# Side-chain replacements at a nanobody interface with a four helix bundle protein

Target, a four helix bundle protein from a Verrucomicrobiota bacterium: MKTKGTATALLGGLMEPLGRCLTTASAREILAVRADDSSRRRVEELADKCNSGTLSPEERAEYQLWVEVGDCVALLQAKARRYLADQPAA

Starting nanobody (VHH): QVQLVESGGGLVQAGGSLRLSCVVSGSTSRIHSIGWYRQAPGKQRELVAAIIVLGGIEYVDSVKGRFTISKDNAKKTVYLQMNSLKPEDTADYFCNLREILAFGYSVWGQGTQVTVSS

Structure prediction before any mutation:
Amino acid sequence: MKTKGTATALLGGLMEPLGRCLTTASAREILAVRADDSSRRRVEELADKCNSGTLSPEERAEYQLWVEVGDCVALLQAKARRYLADQPAA
Amino acid sequence: QVQLVESGGGLVQAGGSLRLSCVVSGSTSRIHSIGWYRQAPGKQRELVAAIIVLGGIEYVDSVKGRFTISKDNAKKTVYLQMNSLKPEDTADYFCNLREILAFGYSVWGQGTQVTVSS
Repeated sequence: MKTKGTATALLGGLMEPLGRCLTTASAREILAVRADDSSRRRVEELADKCNSGTLSPEERAEYQLWVEVGDCVALLQAKARRYLADQPAA
Repeated sequence: QVQLVESGGGLVQAGGSLRLSCVVSGSTSRIHSIGWYRQAPGKQRELVAAIIVLGGIEYVDSVKGRFTISKDNAKKTVYLQMNSLKPEDTADYFCNLREILAFGYSVWGQGTQVTVSS
């Protein structure tokens, strides 16, 4: 089993409290979260450099942060989906 | 648009080996992870093995030491080498690809059946 990144581990510890803040409306908003265009473009640049082996140490750290942020958002969205699935009929 | 096509499933005796292939077609540079899930009848789909960008390789405990995931970037193909197969490995095996910042959205292949007989 792979050890989780620090940001993901920290967010995991917050998921119970954050889950208690959910409503049908806020869960839907969390599920609608998408990366903006500038973020997607930056990630594409870093991914291209990663694939070609030209990431600087600073760029590698930034790329890992994007990966971890994406994992954290995915975790929040999974909680939101579970919350909506547990609600009385839509 | 990214598509995944699996192959290599089949019927094999316990103790035998199979190699699954997942060919990735389409254009993507933002791969977060690519790997294999499996689903046995009446069970939920579970992770088997994945290659994670910058994060290495993950395996479910039940396959460690027996299964090996690898990739060939030139062929855009991900492999799952399955050795020492057991009847409990019987399942549909699905290739899965997640992109960075696609969050919970992922691409699935159609699946390939692996049946391990005793």

The site is largely helical. In the starting model, the binder's CDR3 lays I100, L101 and F103 across a mostly nonpolar target surface that includes V33, A35, V43, W66, V67 and V73. CDR2 meets target Y63 and Q64, CDR1 faces the acidic target residues E44 and D48, and binder H32 and R98 both reach target D71.

The structures are computed, and every change in binding described here is a prediction rather than a measurement. Residues are numbered sequentially along each chain, not by an antibody scheme. Each variant is made from the best design so far, the incumbent, and compared with it.

## The CDR2 flank and the CDR3 tip

Y59->H replaces a CDR2 tyrosine that has no lasting contact with the target. Predicted affinity is lower, and the starting design remains the incumbent. The variant cannot be placed reliably on the target, so its contacts offer no explanation.

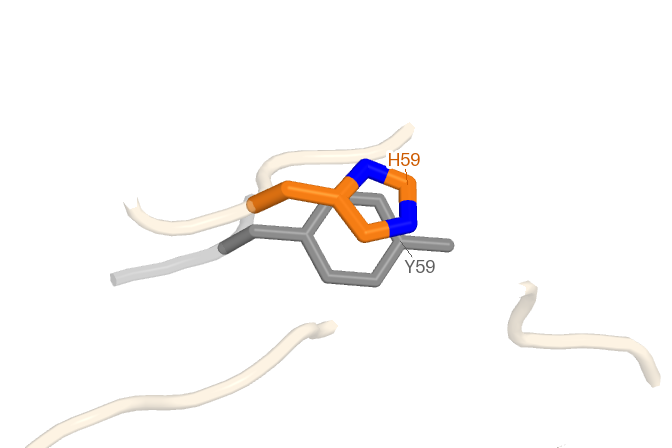
Y59->H, with the old side chain in gray and the new one in orange; target residues, blue in the close-ups, are too distant to appear here. Only one of the repeated predictions is pictured each time, with dashes for its possible hydrogen bonds; the text goes by what most predictions agree on, which may be fewer bonds.

A102->G removes a methyl group from CDR3, at a position that makes no regular target contact but lies between binder L101 and F103. The replacement is computed to be favorable and is carried forward. The glycine does not engage the target either, and binder H32 stops packing against target D71. Glycine's wider range of backbone angles may help the loop seat its hydrophobic neighbors, although the contacts do not show this.

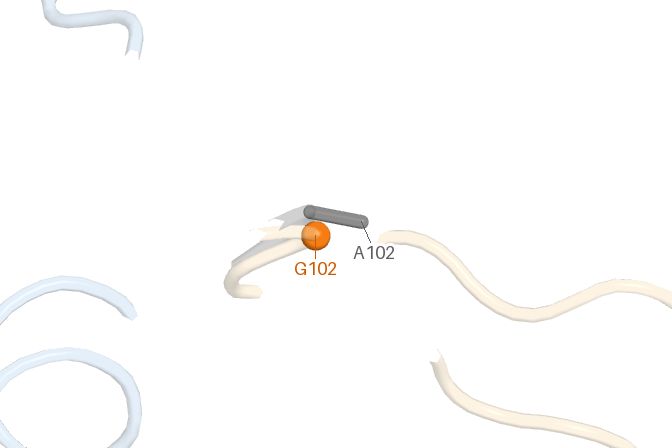
A102->G, with no target residue near enough to be drawn.

F103->P alters the CDR3 residue whose ring rests on target V33, R34, A35, G70, V73 and A74. Predicted binding is much weaker, and the variant is dropped. No dependable bound arrangement emerges. Proline probably cannot cover this patch between a target loop and helix, and it may also distort the CDR3 backbone.

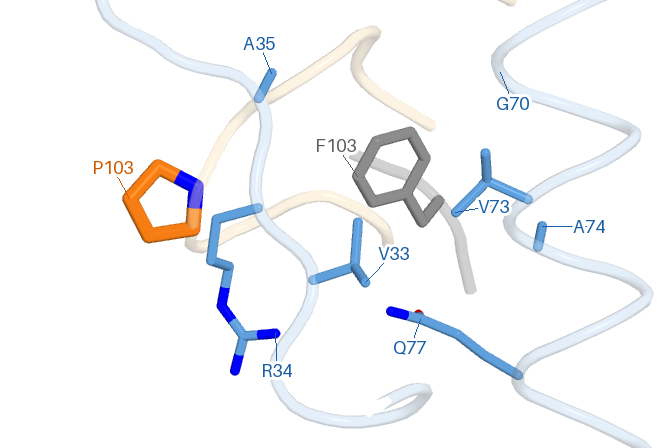
F103->P, laid onto the incumbent's pose, with target V33, R34, A35, G70, V73, A74 and Q77.

L101->F puts an aromatic ring in place of the CDR3 leucine that sits among target A35, S39, V43 and W66. It is computed to be strongly unfavorable, so leucine stays. The model no longer settles on a binding geometry. Both residues are hydrophobic, which suggests that the larger, flat ring is the wrong shape for this space.

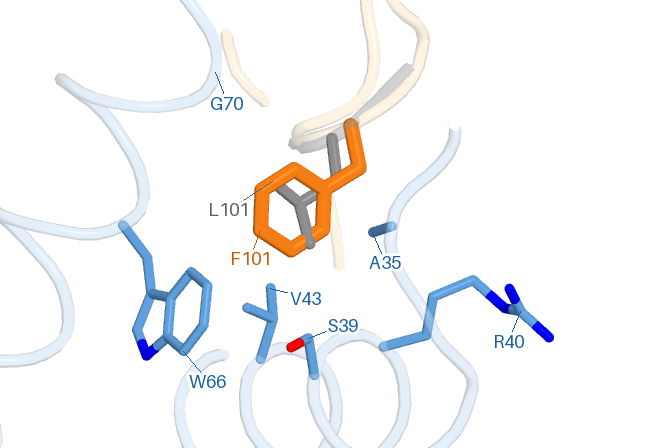
L101->F among target A35, S39, R40, V43, W66 and G70.

F103->S brings a small polar side chain to the position that spans target V33 to A35 and G70, V73 and A74. Predicted affinity is far lower, and the incumbent stands. The variant's placement is uncertain, but the likely cost is the nonpolar surface that the ring buries and serine cannot reach.

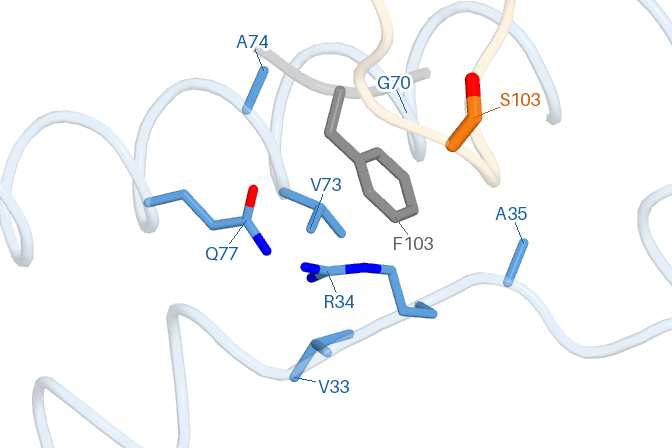
F103->S, superimposed on the incumbent's pose, beside target V33, R34, A35, G70, V73, A74 and Q77.

## The polar rim

G55->E adds an acidic side chain at a CDR2 glycine with no persistent target contact. Predicted binding is stronger, and this variant becomes the incumbent. The glutamate finds no steady partner in this model, while binder H32 regains its packing on target D71. An indirect effect on loop position is possible, but no contact of the new side chain accounts for the gain.

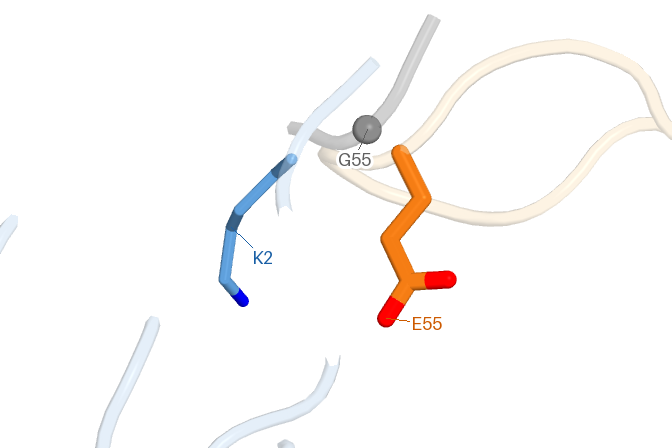
G55->E near target K2.

S29->G removes the CDR1 hydroxyl that hydrogen-bonds to target E44 and D48. Predicted affinity is essentially unchanged, and serine is retained. Glycine only grazes target A47. The lost bonds seem to be worth little, as is common where water can serve as an alternative partner.

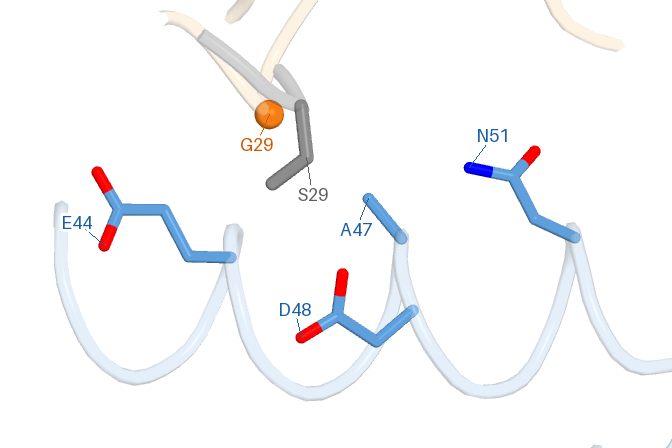
S29->G with target E44, A47, D48 and N51.

G104->A adds a methyl group to a CDR3 residue whose backbone hydrogen-bonds to target Q77 and R81. Predicted affinity is higher, and the replacement joins A102->G and G55->E in the incumbent. Alanine keeps those bonds and packs against target A74 and Q77, while binder F103 recovers a contact with target A74 that varies between models. The methyl probably fills a small gap against the helix and may also steady the loop.

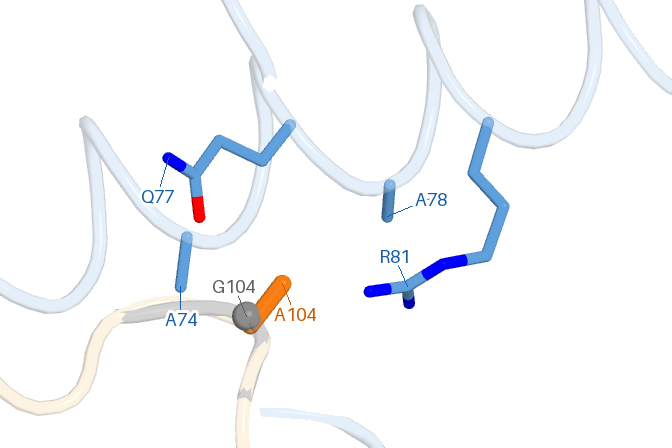
G104->A against target A74, Q77, A78 and R81.

## CDR1 and CDR3 along the target helices

R30->K exchanges one basic CDR1 residue for another. The arginine lies along target R40, V43 and E44, close to the positive charge of the first. The exchange is computed to be unfavorable and is not kept. Lysine still touches target V43 and E44 but loses both the packing and the like-charge approach to target R40. Arginine's broader contact may therefore outweigh any repulsion.

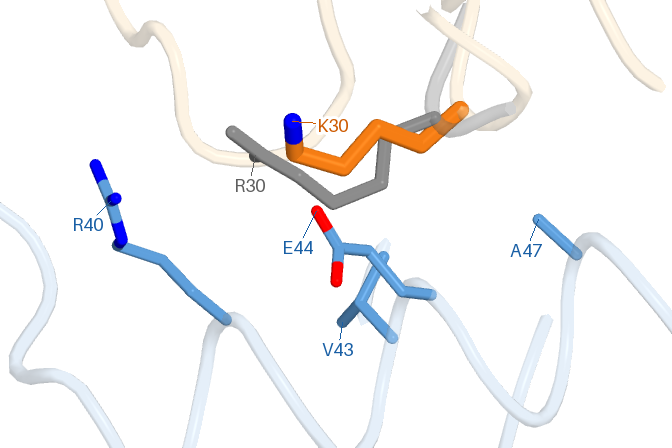
R30->K beside target R40, V43, E44 and A47.

F103->W enlarges the ring that covers target V33, R34, A35, G70, V73 and A74. Predicted binding is weaker, and phenylalanine stays. Tryptophan hydrogen-bonds to the backbone of target V33 and packs against A35, G70, V73 and Q77, but gives up R34 and A74. Elsewhere, binder R30, V53 and I100 lose their packing on target R40, Y63 and V67, respectively. The backbone of binder S29 gains a hydrogen bond to target N51, and binder E55 gains one to target Q64 while nearing the like charge of target E68. The bulkier ring appears to shift the whole binder, at a cost that the new bonds do not repay.

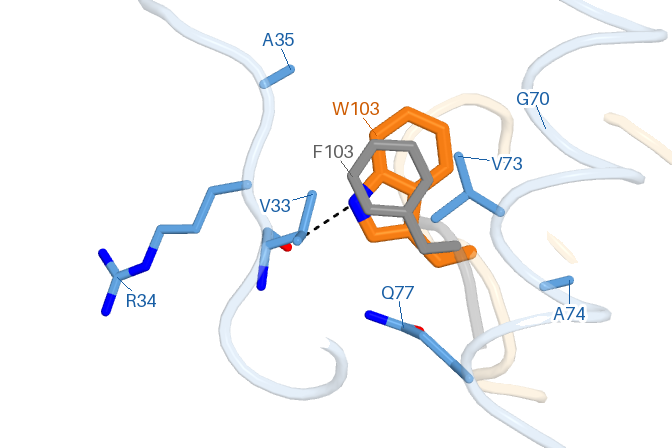
F103->W with target V33, R34, A35, G70, V73, A74 and Q77.

H32->K places a full positive charge where the CDR1 histidine touches and hydrogen-bonds to target D71. The computed effect is neutral, leaving the incumbent as it is. Lysine forms a salt bridge with target D71 and leans on V67, but binder R98 loses its own bridge to that aspartate. One ion pair seems simply to displace another.

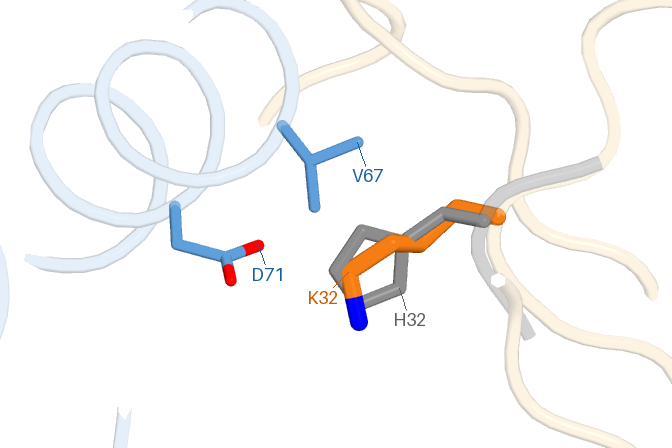
H32->K with target V67 and D71.

A104->S adds a hydroxyl to the alanine that lies against target A74 and Q77 and bonds through its backbone to Q77 and R81. Predicted affinity stays about level, and alanine is kept. Serine preserves the packing and the backbone bond to target Q77, and its side chain bonds to Q77 and R81, though the backbone bond to R81 is lost. The new bonds may only offset that loss and the cost of taking the hydroxyl out of water.

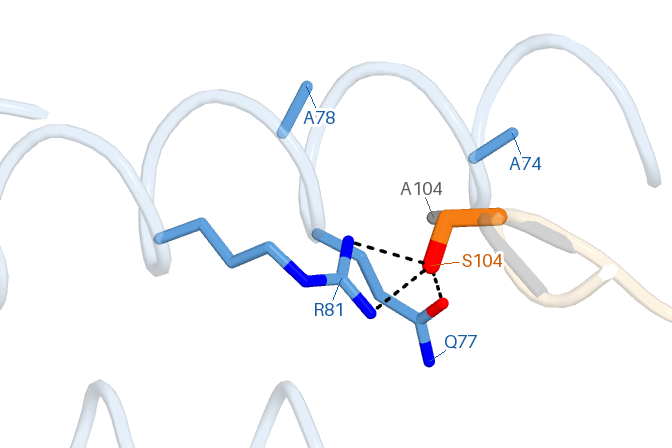
A104->S against target A74, Q77, A78 and R81.

F103->M substitutes a flexible hydrophobic chain for the ring on target V33 to A35, G70, V73 and A74. Predicted affinity is much lower, and the variant is set aside. Its position on the target is poorly defined. Hydrophobicity alone appears insufficient: with proline and serine also very costly, and tryptophan less so, the patch seems to call for an aromatic ring of phenylalanine's size.

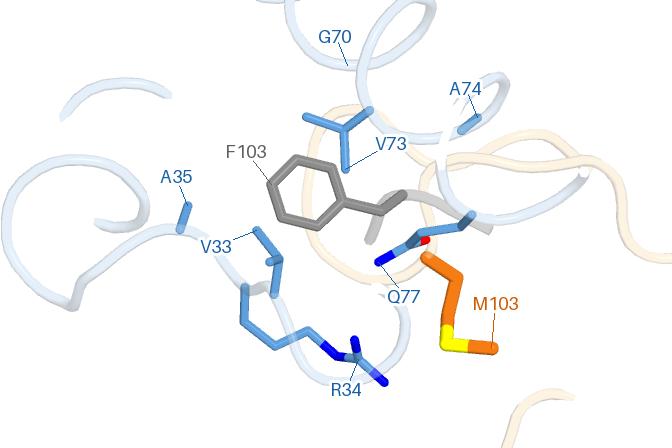
F103->M among target V33, R34, A35, G70, V73, A74 and Q77.

## The CDR1 edge and the CDR2 tip

S29->N lengthens the polar side chain that, in the present incumbent, hydrogen-bonds to target D48. Predicted binding is about as strong as before, so serine remains. Asparagine keeps that bond, rests against target E44 and bonds to its backbone. These additions presumably gain no more than they cost in lost hydration and mobility.

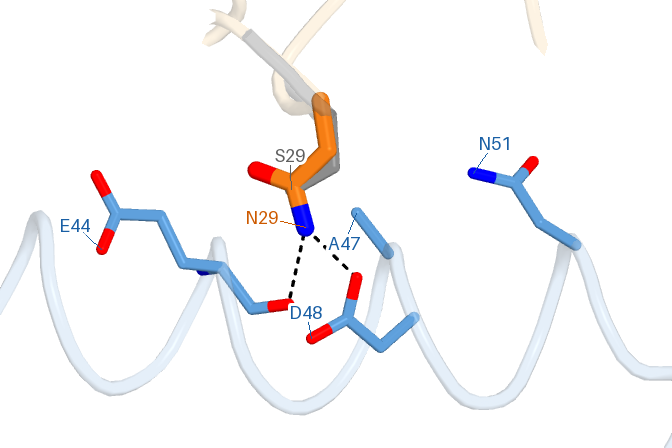
S29->N near target E44, A47, D48 and N51.

L54->G removes the CDR2 side chain that lies on target Y63 and Q64. This replacement is computed to be unfavorable, and leucine is retained. Glycine has no consistent contact with the target. Lost packing is the simplest explanation, although a looser loop could contribute.

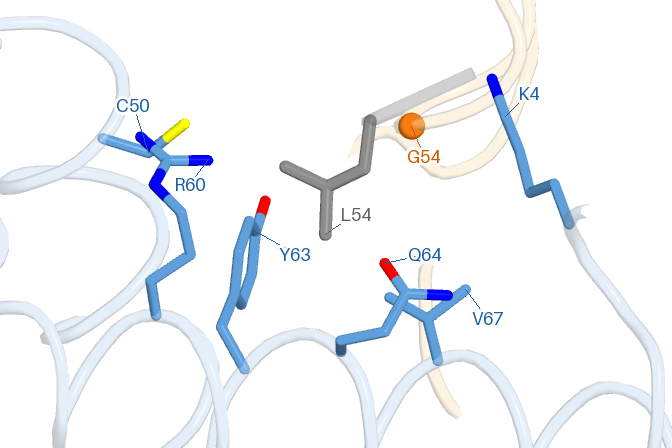
L54->G with target K4, C50, R60, Y63, Q64 and V67.

S29->H puts an imidazole in place of the hydroxyl bonded to target D48. There is no clear change in predicted affinity, and the incumbent holds. Histidine both bonds to and packs against that aspartate. Since glycine, asparagine and histidine all fare much like serine, this position probably contributes little.

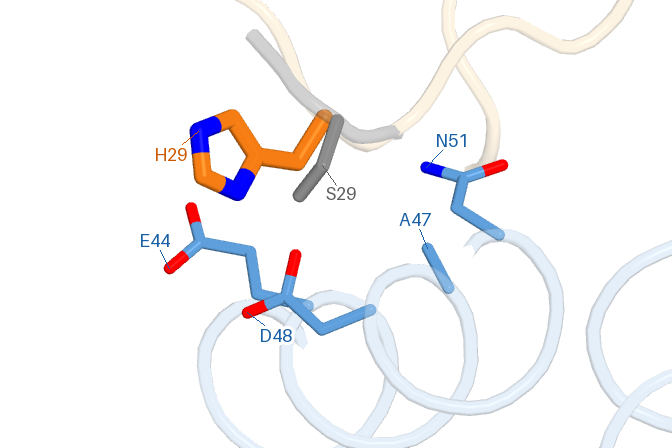
S29->H beside target E44, A47, D48 and N51.

## The target's N-terminal segment

E58->K reverses the charge of a CDR2 glutamate that lies against target K4 and forms a salt bridge with it. Predicted binding is about the same, and the replacement is not adopted. The new lysine has no regular target contact. The bridge apparently adds little, perhaps because it involves a loop near the chain end that may be mobile and well hydrated.

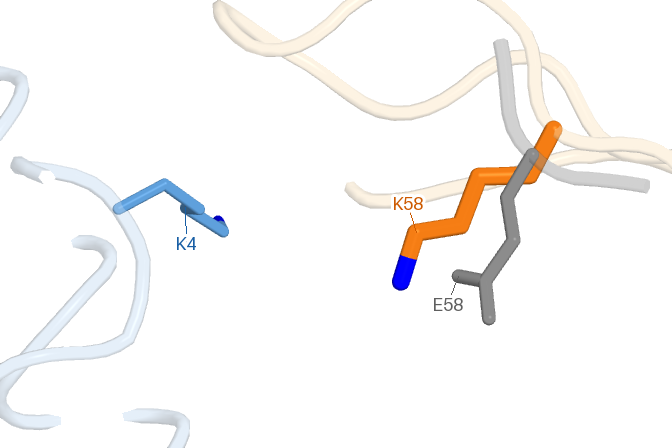
E58->K with target K4.

S33->G removes a small CDR1 side chain that touches target M1. Predicted affinity is lower, so serine stays. Glycine only brushes the methionine, while binder Y37 gains a hydrogen bond to its backbone and binder I52 packs against it. Binder A104 also loses its backbone bond to target R81. Serine may help to hold the loops in register, though these scattered changes do not identify a single cause.

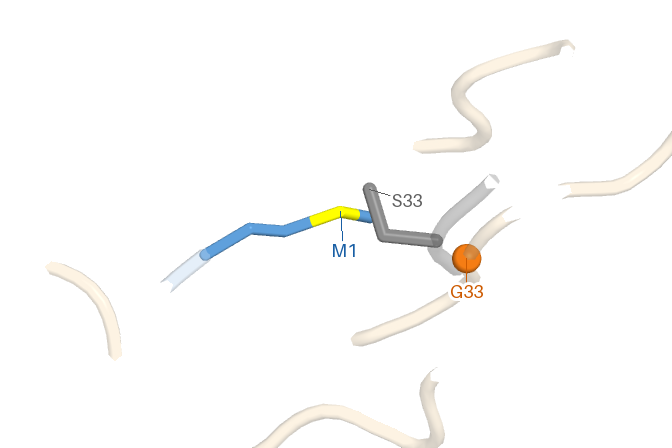
S33->G with target M1.

## The complete interface

The best design overall carries A102->G + G55->E + G104->A: QVQLVESGGGLVQAGGSLRLSCVVSGSTSRIHSIGWYRQAPGKQRELVAAIIVLEGIEYVDSVKGRFTISKDNAKKTVYLQMNSLKPEDTADYFCNLREILGFAYSVWGQGTQVTVSS

Its predicted binding is far stronger than that of the starting nanobody, and its interface is modelled with confidence. In this model, binder E55 rests against target K4, and binder Y105 packs against target R34 and hydrogen-bonds to the backbone of target L31.

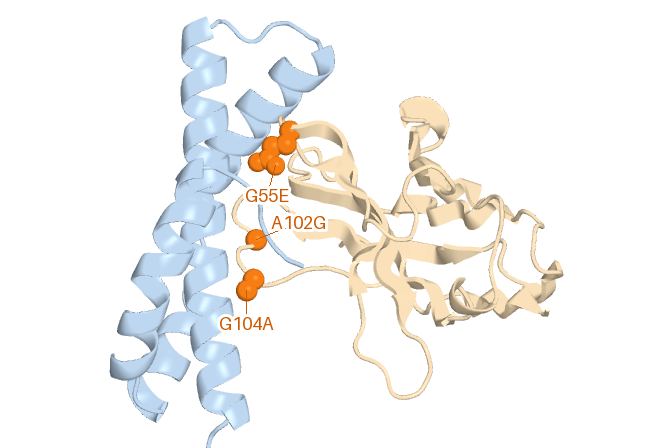
The final complex, with the target in pale blue, the binder in pale orange and the side chains that differ from the start as orange spheres.

The predictions favor a closely fitted hydrophobic CDR3, with leucine at 101 against target V43 and W66, and phenylalanine at 103 between the target's V33 to A35 loop and the helix bearing G70 and V73. Beside these, they favor glycine at 102 and a small side chain at 104, alanine or serine, that meets target A74 and Q77. Binder R30, S33, L54 and Y59 are each preferred to the one alternative tried, and glutamate is preferred to glycine at 55, although the reasons at 55 and 59 are unclear.

Binder positions 29, 32 and 58 tolerate the replacements tried, and extra polar contacts at 29 bring no predicted gain. The changes to avoid are an aromatic ring in place of L101, a larger or nonaromatic residue at 103, and trimming the side chains at 33 or 54 to glycine.